Q: The target is NimR, an HTH-type transcriptional regulator, with this sequence: MKGQNWRFSAGHDHLPQKAANPYKEFADDEPPLVVRAFEYASGARQQPHSHQRIQLMYSPRGLMRVSTETGAWTLAPMRALWIPPGITHEVRMVGEISMRSVYIDPHAVPWHWEDCCVLTVTPLMRELILMLFERSAANDTPRTLASDLLVQLLARATPQAHNLPMPMDRRLRRVCDAVLQDPANNDTLEEWGEHIGASSRTLARRMKEETGVTFHQWRLQVRVDEAVCRLAQGVPINQIAQDLGYRSASAFIYMFRSLLGSTPVQYLDKILSPAADAGPA

The starting design is a 66-residue minibinder: MKERARRLYKVIEQYQKRYQEQLQQAKEALKNGGNSEKVKKAIDWEPPDLKRMADLKKDLKEIMEE

This is the structural model for those sequences.
């Protein structure tokens, strides 16, 4: 699956356009850090896959929705997901995506995180990663120093566990998948229980036990994540509210602010601003 | 190659400059009667990143001068 029709470009972030197989295994002679770049149109998808290298994945534009067996993440621009080795993951693209990934040999890092986590790509990290794209030789001293420095910066990063946990119970999984496909759905656990043959009390208890949140809280998080994606795509707030099943924009804004601590407009400004990376040119 | 090296060199310098400014402010606070464990630790601390940054800057300078 290859995207070829758009260059990476955010001012000075010019990279060679090269289609690569995102599912490719890594040869034994690959450097400890290998970088890959892909372009995707909105709505594109990477199929579920896994690999034995750690993946640090981000995009300077658009939103990436990543799903694993244990959770889901919506990644804003310049927020990266750390994916431990062997974790099966699937990626859906919201808006045009310039995906950049660093694949790290697990033996090259002295620590590990057992679960996926979110990191912010700082200006220094960004320039180090771009250096890795431009210099491919394994015995290149500047590349080796950039790789070592990047690893040290990652070791000091503060991981964020912002995710959408998924239950393991098969009946709850079916309910949660249906909500993900239709976030405006307002069916209660009682109504779902009637459809799938389980009591609402059992579903509610297992949901809290396995995810740490109630079904209601979980569904609100799904709606917030979908709203963020639609905001980034330029969808008007009134339309987002209607599409997510709210009676008014005010009701939607109230929910959004209660969960994210800011209004939709304030949040969008924050995630689209070129924060500490405002300088180079 | 030279343009990427120039940008990375600049970003490393900016990082080092901010660190040195923070360190200088901590030293002045200590001289002026400030006495906190944070100030003392900041003065005695040099992160491993700064050494790697210095080494990388030397190599980047050679690339820019090619």
């Amino acid at each position: 699956m290859k995207g070829q029709n758009w260059r990476f470009s955010a001012g000075h972030d010019h990279l060679p356009q090269k289609a690569a197989n995102p599912y490719k295994e890594f040869a034994d002679d690959e450097p400890p850090l290998v970088v890959r770049a892909f372009e995707y149109a909105s709505g594109a998808r990477q199929q579920p896959h896994s690999h034995q290298r750690i993946q640090l994945m981000y995009s300077p534009r658009g939103l990436m929705r990543v799903s694993t067996e244990t959770g889901a993440w919506t990644l804003a621009p310049m927020r990266a997901l750390w994916i431990p080795p062997g974790i099966t993951h699937e990626v859906r693209m919201v808006g045009e995506i310039s995906m950049r990934s660093v694949y790290i040999d697990p033996h090259a890092v002295p620590w590990h995180w057992e679960d996926c986590c979110v990191l912010t790509v700082t200006p220094l990290m960004r320039e180090l990663i771009l250096m890795l794209f431009e210099r491919s030789a394994a015995n290149d001293t500047p590349r080796t120093l950039a790789s070592d420095l990047l690893v040290q910066l990652l070791a000091r990063a503060t991981p964020q566990a912002h995710n959408l946990p998924m239950p393991m119970d098969r009946r709850l999984r079916r309910v949660c998948d249906a909500v993900l496909q239709d976030p405006a759905n307002n069916d209660t656990l009682e109504e779902w229980g009637e459809h799938i043959g389980a009591s609402s009390r059992t579903l509610a208890r297992r949901m809290k036990e396995e995810t740490g949140v109630t079904f209601h809280q979980w569904r609100l998080q799904v709606r917030v994540d979908e709203a963020v994606c639609r905001l980034a795509q330029g969808v008007p707030i009134n339309q987002i509210a209607q599409d997510l099943g709210y009676r008014s924009a005010s009701a939607f804004i109230y929910m959004f602010r209660s969960l994210l601590g800011s209004t939709p407009v304030q949040y969008l400004d924050k995630i689209l601003s070129p924060a500490a990376d405002a300088g180079p040119a | 190659m030279k343009e990427r090296a120039r940008r990375l060199y600049k970003v490393i310098e900016q990082y080092q400059k901010r660190y040195q400014e923070q360190l200088q402010q901590a030293k002045e606070a200590l001289k002026n009667g400030g006495n906190s464990e944070k100030v003392k630790k900041a003065i005695d601390w040099e992160p491993p990143d700064l050494k790697r940054m210095a080494d990388l800057k030397k190599d980047l300078k050679e690339i820019m001068e090619e």

How does it sit on the target?

A: All the structures and outcomes here are computed, not measured, so real binding may differ. The binder lays helices 1 and 3 against a mostly helical patch. Helix 1 covers the target's P123, L124, L128, L130 and M131 and the acidic E127 and E134. Helix 3 runs along the target's P142, L145, A146, D148, L149 and Q152.

Q: The binder's R4, in helix 1, forms salt bridges with the target's E127 and E134 and lies against L130 and M131. Does R4->E make this a better binder?

A: No, a worse one by prediction, so the starting design stays the parent, the one each substitution is made on. The variant has no reliable pose. Glutamate probably replaces attraction to both acidic residues with repulsion.

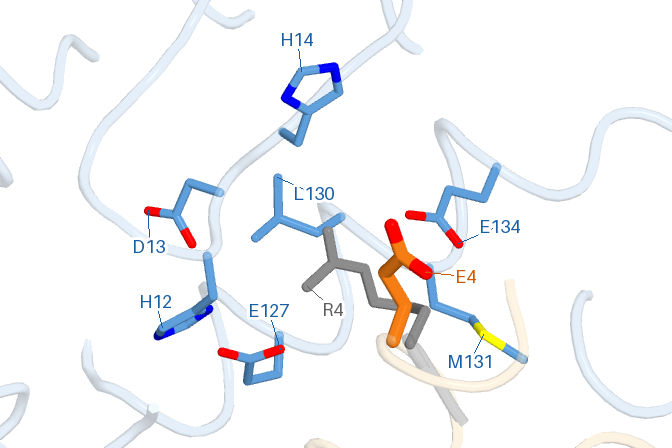
R4->E overlaid on the parent's pose near E127, L130, M131 and E134, with the old side chain gray, the new one orange and target residues blue. Each close-up shows one of several predicted models, with close polar atoms joined by dashes; some don't hold up in repeat predictions, and the text doesn't count them.

Q: The binder's V11, also in helix 1, touches the target's P123, L124 and E127. How does binding shift, if at all, with V11->M?

A: Predicted binding hardly shifts, and the parent stays. Methionine touches the same residues, with small rearrangements elsewhere. The site seems to have room for a longer nonpolar side chain without rewarding it.

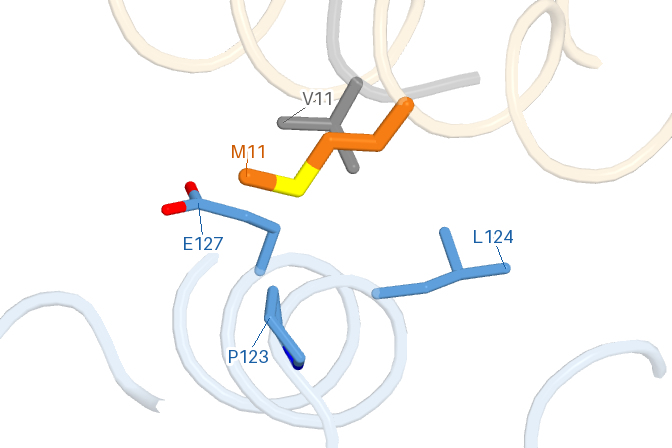
V11->M beside the target's P123, L124 and E127.

Q: In helix 3, the binder's L56 rests on the target's P142, L145 and A146. Is it true that L56->R would leave binding unaffected?

A: No, binding is expected to drop, and the substitution is discarded. The variant cannot be placed with confidence. A long, charged side chain likely fits poorly against this nonpolar surface.

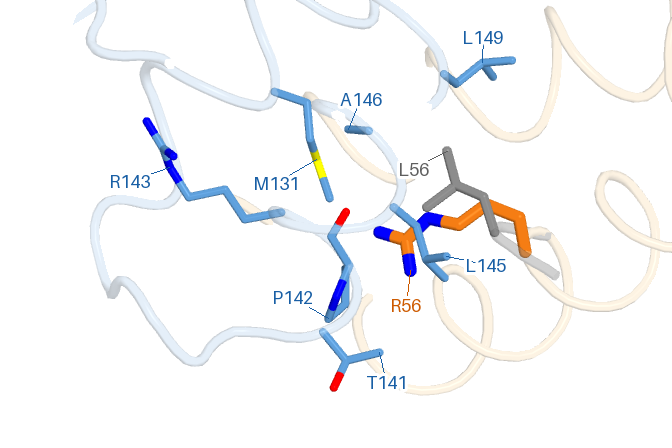
L56->R overlaid on the parent's pose near the target's P142, L145, A146 and L149.

Q: The binder's L8 sits in helix 1 against the target's E127, L128 and M131. Any binding benefit from L8->Y?

A: None. It is a predicted liability and is not kept. No dependable pose emerges, perhaps because tyrosine's rigid ring and hydroxyl crowd a space that suits leucine.

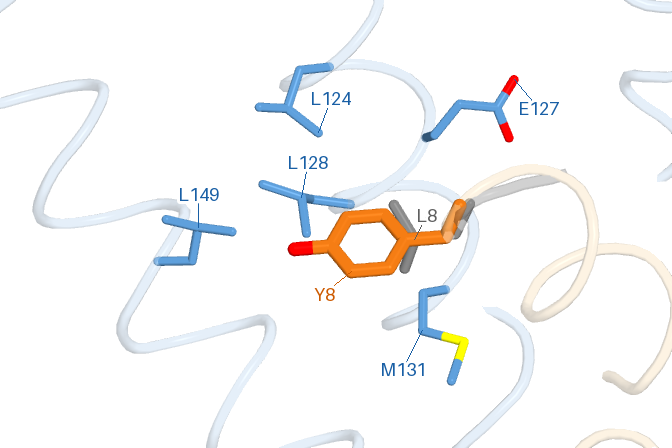
L8->Y overlaid on the parent's pose near the target's E127, L128 and M131.

Q: The binder's R52, in helix 3, touches the target's D148 and Q152, while L56 covers P142, L145 and A146. Is binding worse or better with R52->W and L56->S together?

A: Worse, as modelled, so the parent stands. The pose becomes uncertain. Serine may leave the nonpolar patch uncovered, or tryptophan may fit badly, but the pair doesn't separate these possibilities.

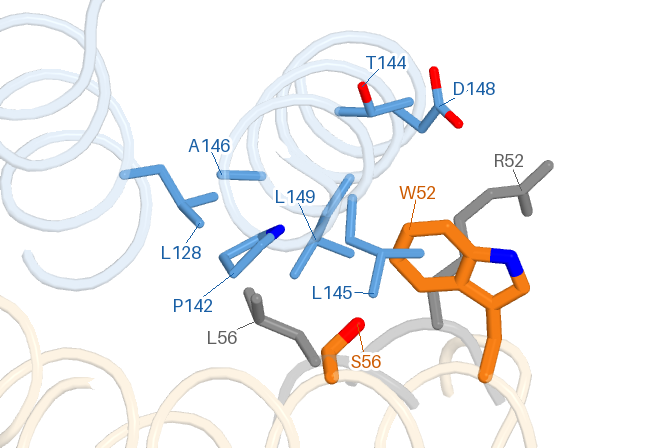
R52->W and L56->S overlaid on the parent's pose near the target's P142, L145, D148 and L149.

Q: The binder's K41, in helix 2, has no consistent contact with the target. Does K41->A make a better binder?

A: Yes, a far better one by prediction, and this variant becomes the parent. A41 makes no consistent contact either, and the binder's M1 merely trades the target's R135 for M131. The contacts don't explain so large a gain. Alanine favors helices, so it might steady the binder's own fold.

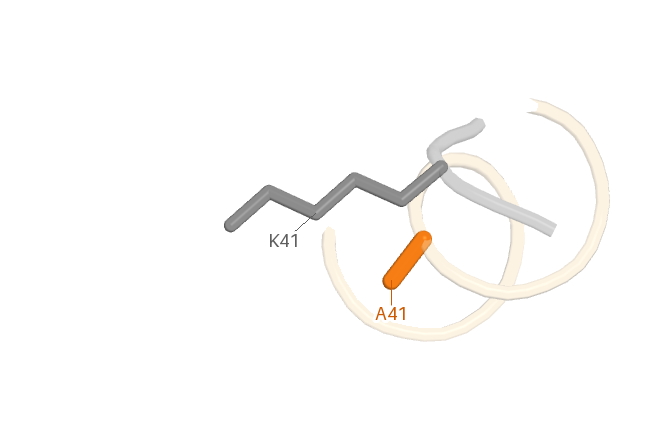
K41->A with the old binder overlaid on the new pose, and no target residue near enough to draw.

Q: In this parent, the binder's Y15 in helix 1 touches the target's L124 and L272, and L56 touches P142 and L145. Can you tell me how binding shifts with Y15->N plus L56->I?

A: The prediction shifts sharply downward, and neither substitution is kept. There is no trustworthy pose. Asparagine gives up the ring that covers L124, and isoleucine branches closer to the backbone than leucine does, so either could disturb the fit.

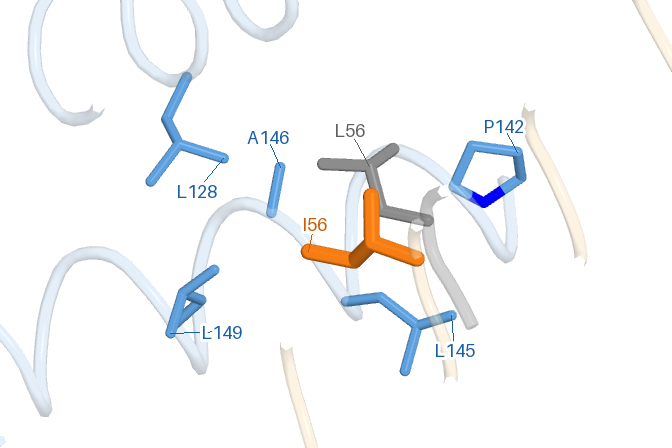
L56->I, one of the paired substitutions, near the target's P142, L145, A146 and L149.

Q: The binder's first residue, M1, lies against the target's M131 and E134. Would M1->S leave binding unaffected?

A: No, computed binding drops, and methionine stays. Serine only grazes E134. The binder's Y15 and D59 gain contacts, but R4 loses its salt bridge to E127 and its contact with M131, and R7 leaves E127. Methionine's long nonpolar side chain may hold the start of helix 1 in place.

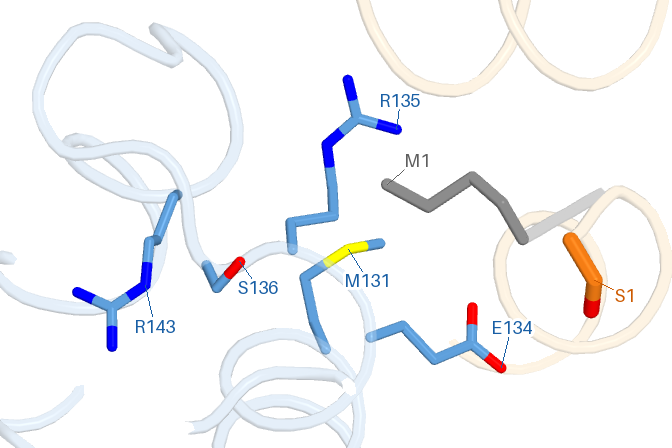
M1->S near the target's M131, E134 and R135.

Q: The binder's L60, in helix 3, only brushes the target's M131 in this parent. Any benefit from L60->M?

A: Yes, a predicted benefit, and this is the new parent, with K41->A retained. M60 settles against both M131 and P142. Elsewhere, the binder's M53 gains the target's L124, while L8 loses L128 and I63 loses P142. The longer, unbranched side chain probably reaches nonpolar surface that leucine falls short of.

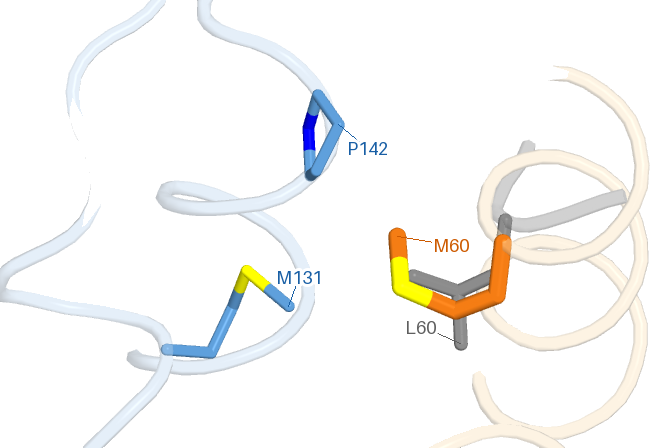
L60->M beside the target's M131 and P142.

Q: The binder's V11 still touches the target's P123, L124 and E127, while D44, in a loop, has no regular target contact. Is binding worse or better with V11->A and D44->Y?

A: Far worse in the prediction, so both are dropped. A11 keeps L124 and E127 but loses P123, and Y44 finds no lasting contact. Among other shifts, the binder's P48 comes away from the target's Q152 and L153. Alanine may be too small, though tyrosine could also upset the loop.

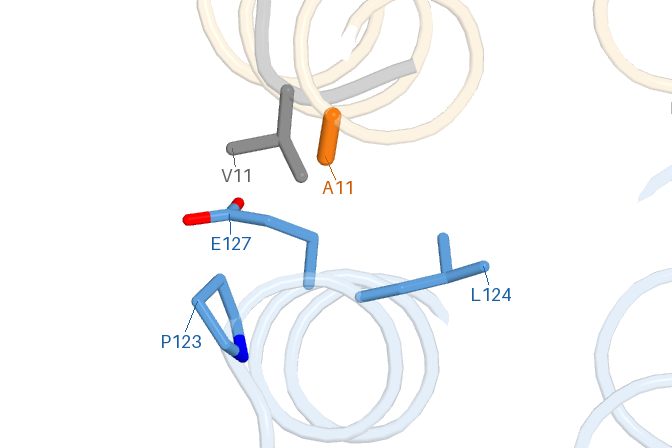
V11->A, one of the paired substitutions, beside the target's P123, L124 and E127.

Q: In the current parent, the binder's R4 still pairs with the target's E127 and E134 and touches L130 and M131. Does R4->E make a better binder in this setting?

A: No, a far worse one by prediction, and arginine stays. Again no convincing pose appears. The substitutions gathered so far don't seem to offset a negative charge beside these glutamates.

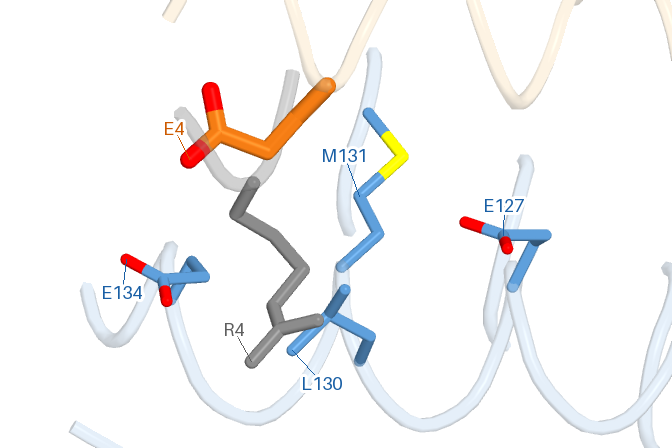
R4->E near the target's E127, L130, M131 and E134.

Q: The binder's Y15 now rests on the target's L124. Which way, if any, does binding shift with Y15->P?

A: Steeply downward, as computed, leaving the parent unchanged. The placement is unreliable. Proline removes the aromatic ring and lacks the backbone NH that a helix uses for hydrogen bonding, so it probably distorts helix 1 too.

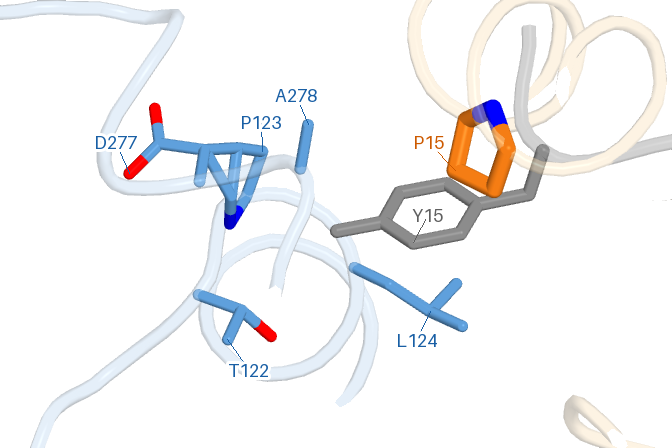
Y15->P overlaid on the parent's pose near the target's T122, P123 and L124.

Q: Take the binder's V11 again, against the target's P123, L124 and E127. Is it true that V11->N would leave binding unaffected?

A: No, binding is predicted to fall a long way, and valine stays. N11 still touches P123 and L124 but not E127. Contacts shuffle elsewhere, with the binder's M53 losing L124 and M1 losing M131. Since methionine is tolerated here, the likely trouble is a polar amide against nonpolar residues.

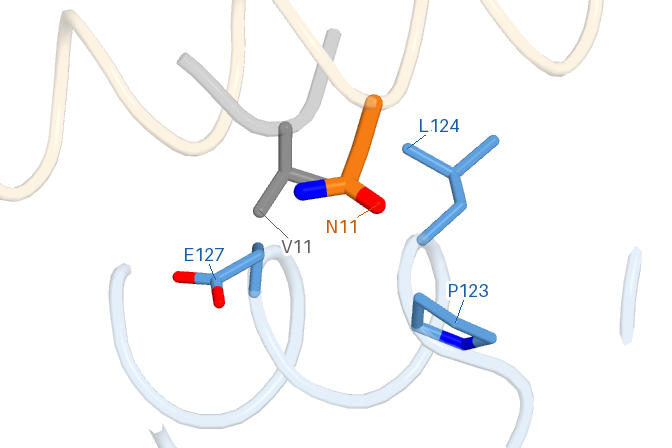
V11->N beside the target's P123, L124 and E127.

Q: The binder's R52 now forms a salt bridge with the target's D148 and lies along L145 and L149. Its neighbor M53 touches L124 and L149. Any benefit from R52->L with M53->W?

A: Yes, the model predicts a benefit, and both join K41->A and L60->M in the new parent. L52 and W53 touch the same residues as their predecessors, without the salt bridge. The binder's M1 gains P142 and a backbone hydrogen bond to E134, and L8 regains L128, while V11 loses E127 and L56 loses P142 and A146. Better nonpolar coverage of the target's leucines may outweigh the lost charge pair, but neither substitution can be credited alone.

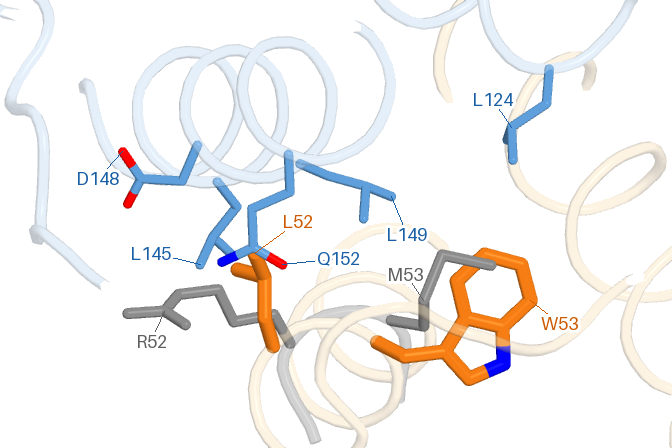
R52->L and M53->W with the old binder overlaid on the new pose, near the target's L124, L145, D148 and L149.

Q: The binder's D49, in the loop before helix 3, makes only glancing contact with the target's Q152. Is binding worse or better with D49->S?

A: Much worse, by prediction, so aspartate remains. S49 makes a backbone hydrogen bond to Q152, and the binder's D59 gains P142, but the distant M1 loses M131, P142 and its hydrogen bond to E134. The local contacts don't explain the drop. A change in the loop might shift how the whole binder sits.

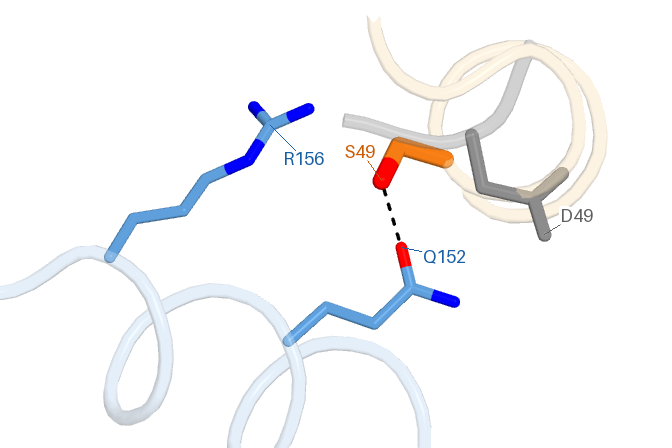
D49->S near the target's Q152 and R156.

Q: The binder's R7, in helix 1, leans on the target's E127 and lies close to the like-charged R126. Does R7->Y make a better binder?

A: No, it is predicted to be far worse and is not adopted. No credible pose is found. Arginine's attraction to the acidic E127 may matter more than any repulsion from R126, or the ring may simply not fit.

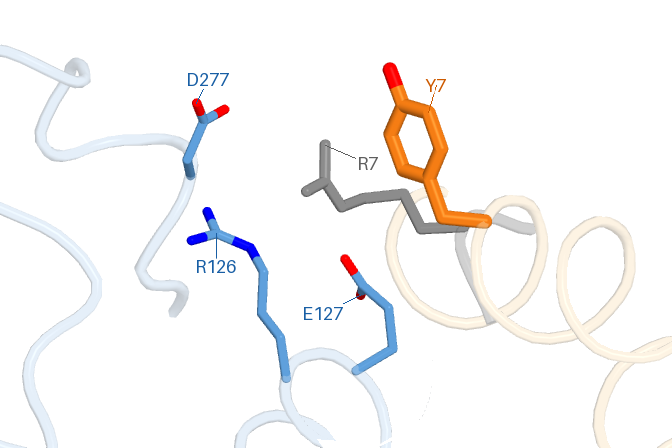
R7->Y overlaid on the parent's pose near the target's R126 and E127.

Q: Which design comes out best overall?

A: The one carrying K41->A, R52->L, M53->W and L60->M. It has a confidently modelled interface and far better predicted binding than the start. Its sequence is: MKERARRLYKVIEQYQKRYQEQLQQAKEALKNGGNSEKVKAAIDWEPPDLKLWADLKKDMKEIMEE

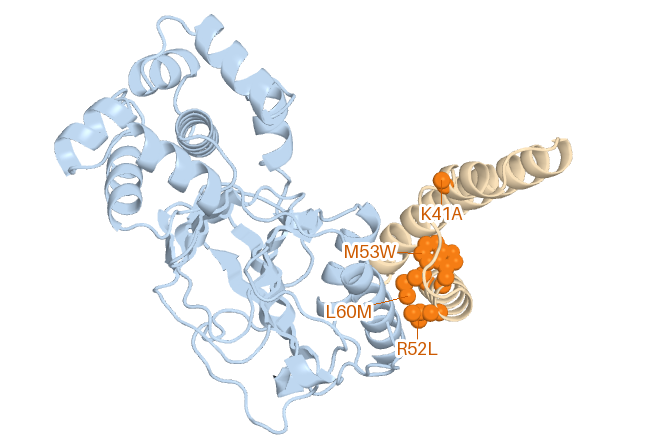
The final complex, with the target pale blue, the binder pale orange and the side chains that differ from the start as orange spheres.

Q: What does this target want from a binder?

A: The predictions favor a nonpolar face with positive charge at one edge. On binder helix 1, they favor arginines at 4 and 7 beside the target's acidic E127, with R4 also reaching E134. They also favor methionine at 1 and leucine at 8 against the target's M131, and valine or methionine at 11 over P123 and L124. Y15 covers L124 too, though its replacements don't isolate the ring's role.

On helix 3, they favor leucine at 52 paired with tryptophan at 53 over the target's L124, L145 and L149, leucine at 56 against L145, and methionine at 60 reaching M131 and P142. Alanine at 41 and aspartate at 49 are preferred for reasons the contacts leave unclear.

The predictions argue against negative charge at binder position 4, tyrosine at 7 or 8, serine at 1 or 49, a polar amide at 11, proline at 15 and arginine at 56.